Biochemist: The target is the formate dehydrogenase iron-sulfur subunit, possibly just one domain of it, and the binder is a 94-residue minibinder.
Target sequence: MPVFVKDNEKCVGCLICMFACGRAHQAAGLESSCIKVRSQGGISRGFSVFVCRGCDDPPCARACPEDALIVRKTGGVLLKEERCTGCGYCVKACILDAIGWNNGKNKPVICIQCGECAKSCHYKVLEFVRK
Starting binder: QRALMRKIYHRIKKMSEKSMMDFHLILHKQILAYLENGPEAKIIDKEKYEKIRKELGLSEEEFKQLVKGEAEILLENGPEAIKYLKKNIKFYNQ

Predicted starting complex, target first:
Amino acid sequence: MPVFVKDNEKCVGCLICMFACGRAHQAAGLESSCIKVRSQGGISRGFSVFVCRGCDDPPCARACPEDALIVRKTGGVLLKEERCTGCGYCVKACILDAIGWNNGKNKPVICIQCGECAKSCHYKVLEFVRK
Amino acid sequence: QRALMRKIYHRIKKMSEKSMMDFHLILHKQILAYLENGPEAKIIDKEKYEKIRKELGLSEEEFKQLVKGEAEILLENGPEAIKYLKKNIKFYNQ
């Protein structure tokens, strides 16, 4: 809800949003971004952009055997890193494929609803709406 | 402009993370220079600029057009977009 894909047709694949996400998490690498940008095939086919929607009943939290993903009152989850074993079930459970992975920590990267990705996008593919 | 940016996507994806950060830094700095000084703005960090341009497979004119087109888009988006352009330059310098 706070961040969503407004117009994926405008995406050009510059990956600025993914780097903004990694910086907001103080994490390195594109894999650590919880925003995913995927080519739809060839230059003319465009891109798909995947971002966490802040689910009210998040499948990622239900899939976690260690209860490491705490459901936020406003939607989405917070990661309790000390509980996480690195199993990756949350990544598979996310319908939107919007969970990143920190290989250094062997833990998921979860959207903190900061809006830096949307604010950094030159083409207004993403929108950030405050609650 | 979107066509030019999309043309280079596969090259962007093949860059090292350092090169991608350098590309974003150079792009944002050149956009700001264009906005402040017009189309004759000087190239910032010429060595890095040329390295990134070659990695993207762009001619000198194509890279100048990339910068111009992005600058024009940000002008249409309004002052908030320019504020975040400056914020991103600050982040990339860290």
Every structure and every ranking here is computed, coming from a structure prediction model's interface score and not from an assay. The first candidate carries Y84Q, in the binder's helix 5. What does it do?

Structural biologist: It ranks lower than the starting design, which stays the template. Tyr84 packs on the target's Lys119. With Gln84 the model no longer settles on a confident placement, so there are no new contacts to read. Glutamine is polar but has no aromatic ring, and the loss of that flat surface beside the lysine is a likely reason.

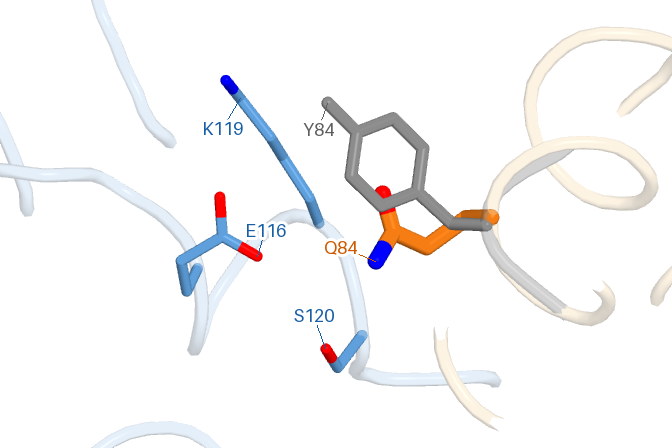
Close-up of Y84Q laid onto the earlier design's pose, with the old side chain gray, the new one orange and the target's Glu116, Lys119 and Ser120 blue. These views use one predicted model apiece and draw its polar contacts as dashes; the discussion ignores those that don't recur across predictions.

Biochemist: Now helix 1 of the binder, with Y9W. One aromatic replaces another.

Structural biologist: The predicted loss is large, and the template is unchanged. Tyr9 lies against the target's Gly13, Ser39 and Phe47. With Trp9 the model cannot place the binder with confidence. Tryptophan is bulkier and lacks tyrosine's hydroxyl, so it may be too big for this spot, though without a reliable pose that remains a guess.

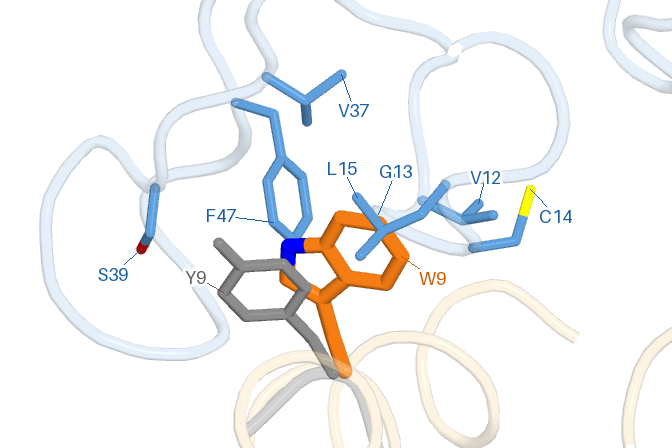
Close-up of Y9W laid onto the earlier design's pose, with the target's Val12, Gly13, Cys14, Leu15, Val37, Ser39 and Phe47.

Biochemist: E70Y swaps an acid for an aromatic in helix 4. How does that candidate fare?

Structural biologist: It is predicted to destabilize the complex badly, so Glu70 stays. In the template, Glu70 hydrogen-bonds to the target's His122 and Tyr123 and also packs on Tyr123. The Tyr70 version yields no dependable pose. Tyrosine has no negative charge and is larger, and either difference could cost the binder its hold on this pair.

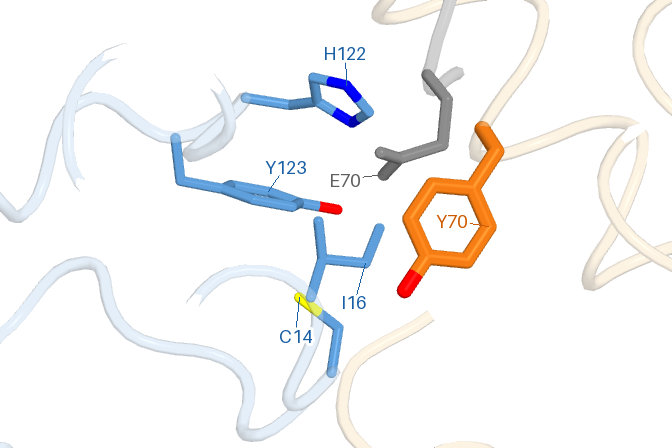
Close-up of E70Y, with the target's Cys14, Ile16, His122 and Tyr123.

Biochemist: Back in helix 1, Lys13 comes only marginally near the target's Leu15. The mutation is K13Y.

Structural biologist: Here is a large predicted gain, and K13Y enters the template. Tyr13 packs on the target's Leu15, Ser39 and Phe47, and its side chain hydrogen-bonds to the backbone of Ser39. Nearby, Tyr9 picks up Val12 and Cys14, while Arg2 gives up its hydrogen bond to the backbone of Glu9. An aromatic ring with a hydroxyl probably suits this partly greasy, partly polar patch better than a lysine that hardly touched it.

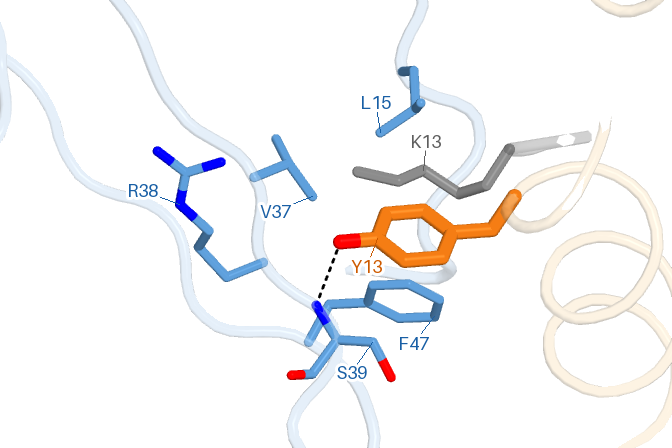
Close-up of K13Y, with the target's Leu15, Val37, Arg38, Ser39 and Phe47.

Biochemist: With Tyr13 in place, what about another tyrosine in the same helix, R6Y?

Structural biologist: Predicted affinity falls steeply, and Arg6 is kept. Its side chain hydrogen-bonds to the backbone of the target's Glu9 and Cys11 and packs on Val12 and Gly46. For Tyr6 the model offers no trustworthy pose. Tyrosine is shorter and uncharged, so it probably cannot replace arginine's several hydrogen bonds.

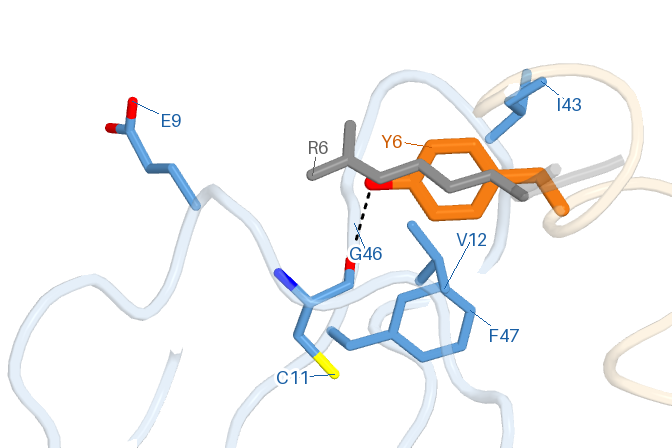
Close-up of R6Y, with the target's Glu9, Cys11, Val12, Ile43, Gly46 and Phe47.

Biochemist: A81S is a small change in helix 5, at a residue with no steady target contact.

Structural biologist: The ranking is essentially level, so the template keeps Ala81. Ser81 makes no steady contact either. Serine is only slightly larger than alanine, which fits with so little happening.

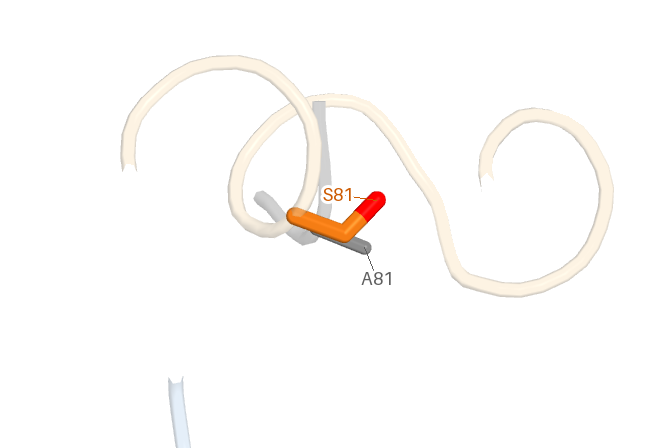
Close-up of A81S, where no target residue is close enough to be drawn.

Biochemist: Glu17, in helix 2, packs on the target's Phe19, Gly29 and Leu30, and its side chain hydrogen-bonds to the backbone of Gly29 and Leu30. E17G removes that side chain.

Structural biologist: This candidate ranks higher, and E17G joins K13Y in the template. Gly17 itself has no steady target contact, so the direct contacts argue against the result. Elsewhere, Met21 now packs on Gly29 and Leu30, and His10 hydrogen-bonds to Ser39, although Tyr13 loses Leu15 and His24 loses Ile16. Nonpolar Met21 may suit Leu30 better than a charged glutamate does, but that explains the gain only in part.

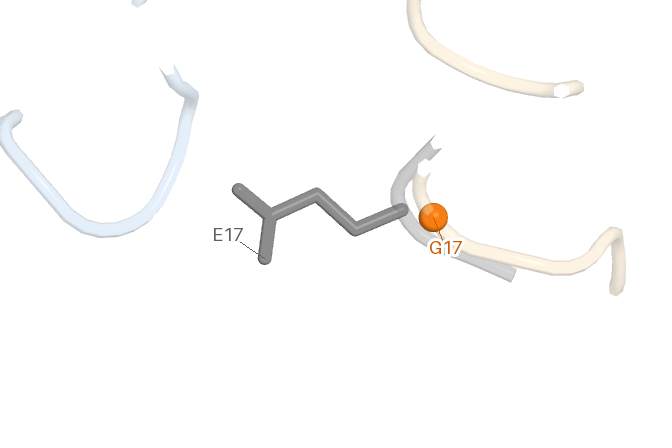
Close-up of E17G, the old binder laid onto the new pose, where no target residue is close enough to be drawn.

Biochemist: The template has changed, so R6Y comes round again. Does the new background alter the answer?

Structural biologist: No, it is again predicted to bind far more weakly, and Arg6 remains. In this template too, Arg6 reaches the backbone of the target's Glu9 and Cys11 and packs on Val12. Tyr6 once more leaves the model without a confident pose. The same inference holds: an uncharged ring is a poor substitute for arginine's hydrogen bonding.

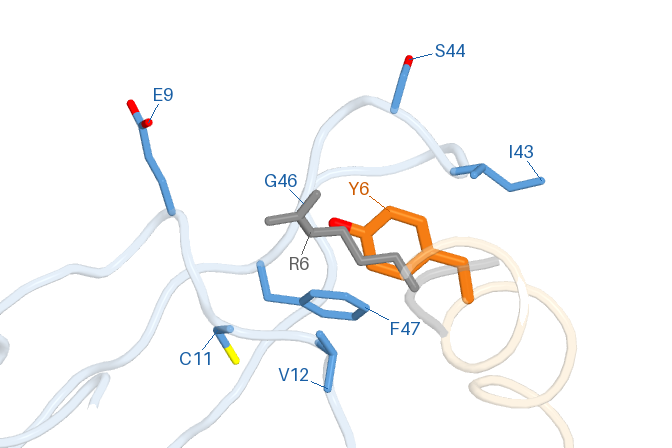
Close-up of R6Y in the newer template, with the target's Glu9, Cys11, Val12, Ile43, Ser44, Gly46 and Phe47.

Biochemist: Position 9 again, this time going smaller, with Y9V.

Structural biologist: A large predicted loss, so Tyr9 stays. Tyr9 packs on the target's Val12, Gly13 and Cys14. Val9 keeps Gly13 and touches Phe47, but drops Val12 and Cys14, and His10 loses its hydrogen bond to Ser39. Valine is probably too small to cover the surface that the tyrosine ring covers. Since the larger tryptophan also did badly, the size of tyrosine seems to matter here.

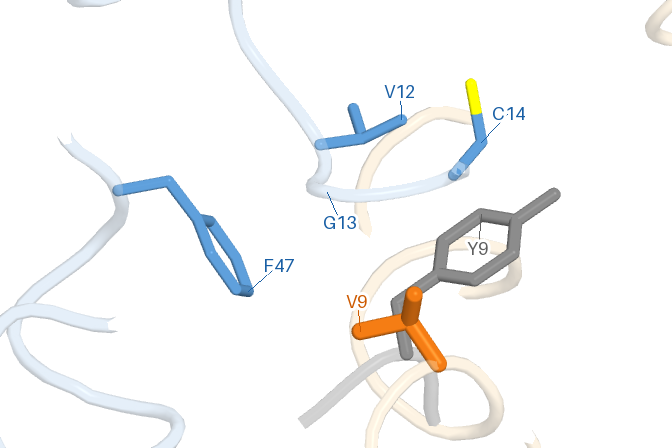
Close-up of Y9V, with the target's Val12, Gly13, Cys14 and Phe47.

Biochemist: S19K puts a positive charge in helix 2, where Ser19 has no steady contact with the target.

Structural biologist: It is predicted to bind more tightly, and S19K is carried forward. Lys19 has no steady target contact either, so its own surroundings do not explain the gain. At a distance, the binder's Asn77 and Asn88 gain hydrogen bonds to the backbone of the target's His122 and Ile16, while His10 stops packing on Ile43. How a lysine at 19 would bring that about is unclear.

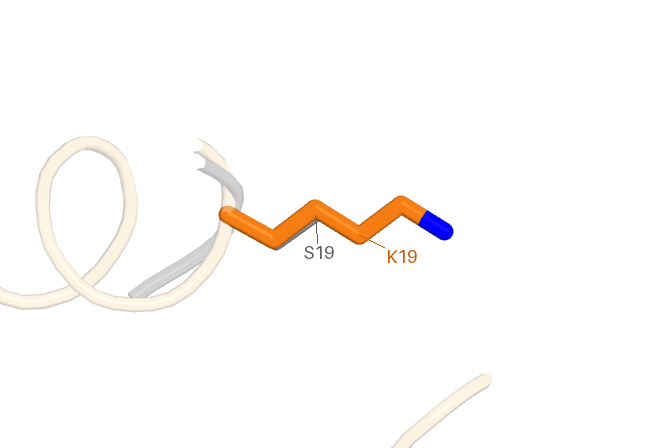
Close-up of S19K, where no target residue is close enough to be drawn.

Biochemist: Tyr84 now packs on the target's Glu116, Lys119 and Ser120. Y84I offers a greasy side chain without a ring.

Structural biologist: The candidate ranks far lower, and the template holds on to Tyr84. Ile84 still packs on Lys119 but loses Glu116 and Ser120. Polar glutamine and nonpolar isoleucine both rank below tyrosine here, so the aromatic ring they lack is the likeliest thing missed.

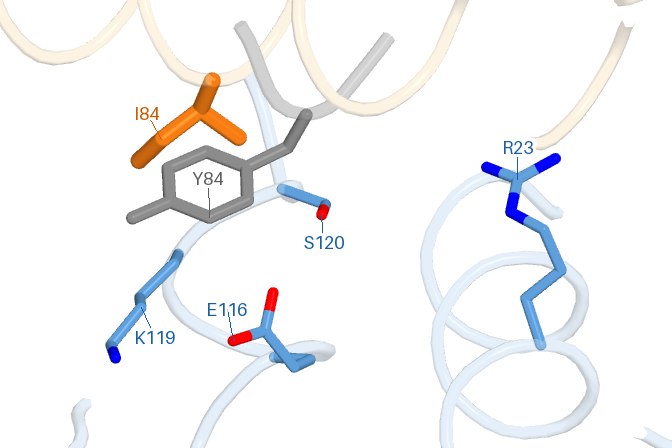
Close-up of Y84I, with the target's Arg23, Glu116, Lys119 and Ser120.

Biochemist: I73T, in helix 4, trades a nonpolar side chain for a more polar one of similar shape.

Structural biologist: Predicted affinity drops sharply, so Ile73 is retained. The contact list hardly shows why, because both Ile73 and Thr73 pack on the target's His122 and Tyr123. Threonine is less greasy, which may make the same packing worth less, but the size of the loss is not accounted for.

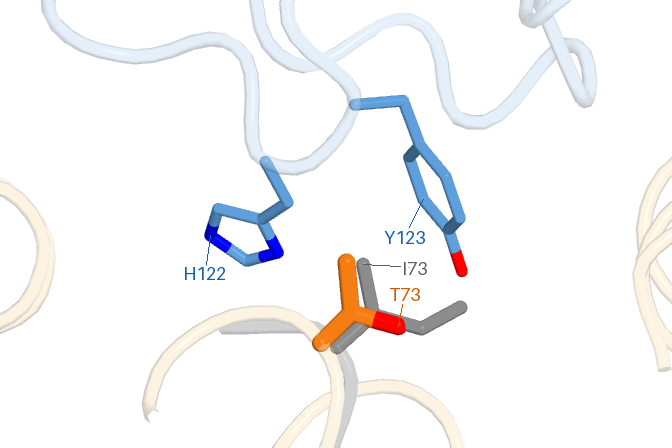
Close-up of I73T, with the target's His122 and Tyr123.

Biochemist: Near the start of helix 1, R2A cuts a long charged side chain down to a methyl group.

Structural biologist: The complex is predicted to be much less stable, and Arg2 stays. Its side chain hydrogen-bonds to the backbone of the target's Lys10 and packs on Lys10 and Val12. Ala2 comes only marginally near Val12. Alanine's side chain can neither reach as far nor hydrogen-bond, a simple and probable reason for the loss.

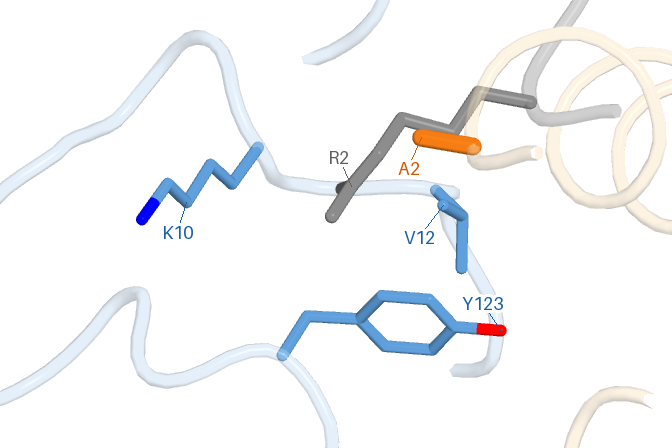
Close-up of R2A, with the target's Lys10, Val12 and Tyr123.

Biochemist: N77Q keeps the amide and lengthens the side chain by one carbon.

Structural biologist: That is another large predicted loss, and Asn77 is kept. Gln77 preserves the hydrogen bond to the backbone of the target's His122, but no longer packs on His122 or Lys124. The chemistry is the same, so the extra length is the likely problem.

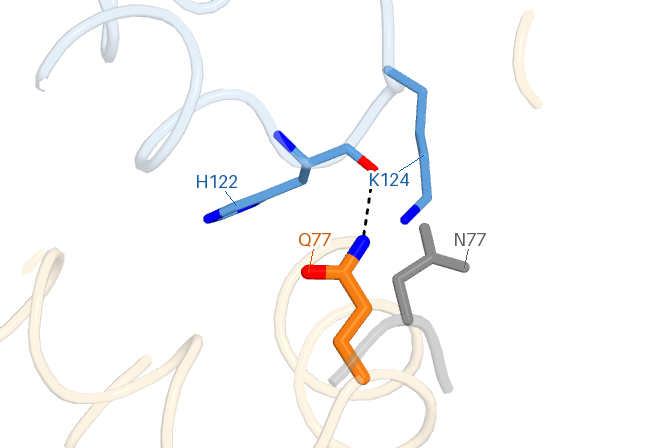
Close-up of N77Q, the old binder laid onto the new pose, with the target's His122 and Lys124.

Biochemist: K7R is a like-for-like charge swap in helix 1, where Lys7 packs on the target's Ile43.

Structural biologist: It ranks lower, by a plain margin, and the template keeps Lys7. Arg7 has no steady target contact, and His10 packs on Ile43 instead. Both side chains are positive, so charge is unlikely to be the cause; the lost packing is the better candidate.

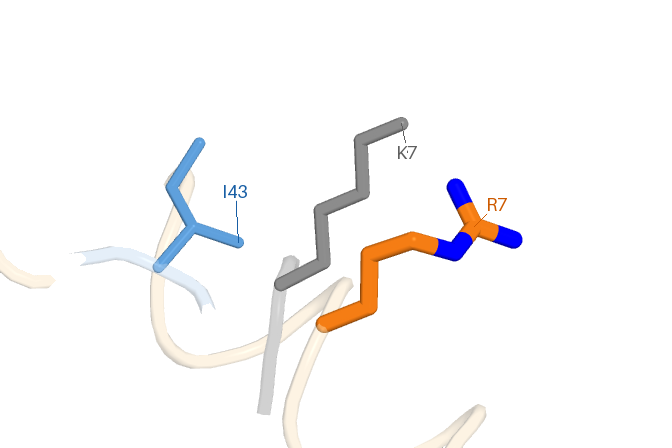
Close-up of K7R, with the target's Ile43.

Biochemist: Position 81 once more. Ala81 now sits at the fringe of the target's Lys119 and His122, and the mutation is A81H.

Structural biologist: It is predicted to bind far more weakly, so Ala81 remains. His81 does gain a side-chain hydrogen bond to the backbone of the target's Cys121, yet Tyr9 loses Phe47 and Asn88 loses its bond to the backbone of Ile16. Histidine is much bulkier than alanine or serine, and may crowd this spot.

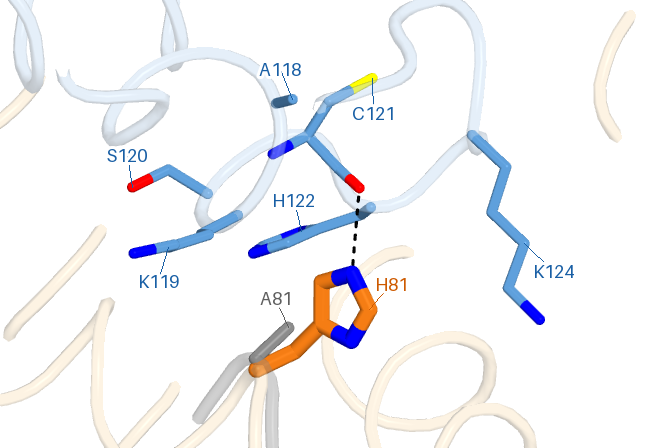
Close-up of A81H, with the target's Ala118, Lys119, Ser120, Cys121, His122 and Lys124.

Biochemist: Which design stands as the overall best, and what does this target want from a binder?

Structural biologist: The best is the template carrying K13Y, E17G and S19K, which ranks far above the starting design.
Final binder: QRALMRKIYHRIYKMSGKKMMDFHLILHKQILAYLENGPEAKIIDKEKYEKIRKELGLSEEEFKQLVKGEAEILLENGPEAIKYLKKNIKFYNQ

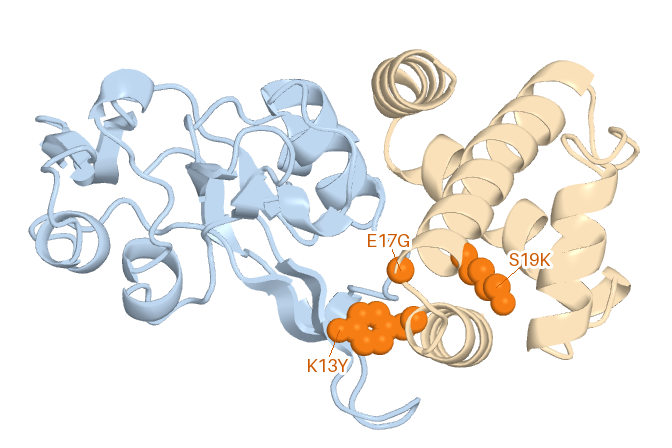
The whole final complex, with the target pale blue, the binder pale orange and the side chains that differ from the start shown as orange spheres.

Structural biologist: The predictions favor a binder whose helix 1 carries two tyrosines, at 9 and 13, against the target's Val12 to Cys14 stretch and its Ser39 and Phe47. Position 9 tolerates neither a larger tryptophan nor a smaller valine. Arginines at 2 and 6 should stay, to hydrogen-bond to the target's backbone around Glu9 to Cys11, and Lys7 is preferred over arginine beside Ile43.

Around the target's His122 and Tyr123, the predictions favor an acid at 70, a nonpolar isoleucine at 73 and a short amide at 77. In helix 5, position 84 wants an aromatic tyrosine near Lys119, while position 81 should stay small: serine is neutral in an earlier template, but histidine is costly.

Glycine at 17 and lysine at 19 are each favored, though neither touches the target steadily and the reasons remain uncertain. The things to avoid are trimming the arginines, changing the size of well-packed side chains, and trusting a single new hydrogen bond to pay for added bulk. One open question is the binder's Lys87, which lies close to the target's Arg23, a pairing of like charges that no candidate here tests.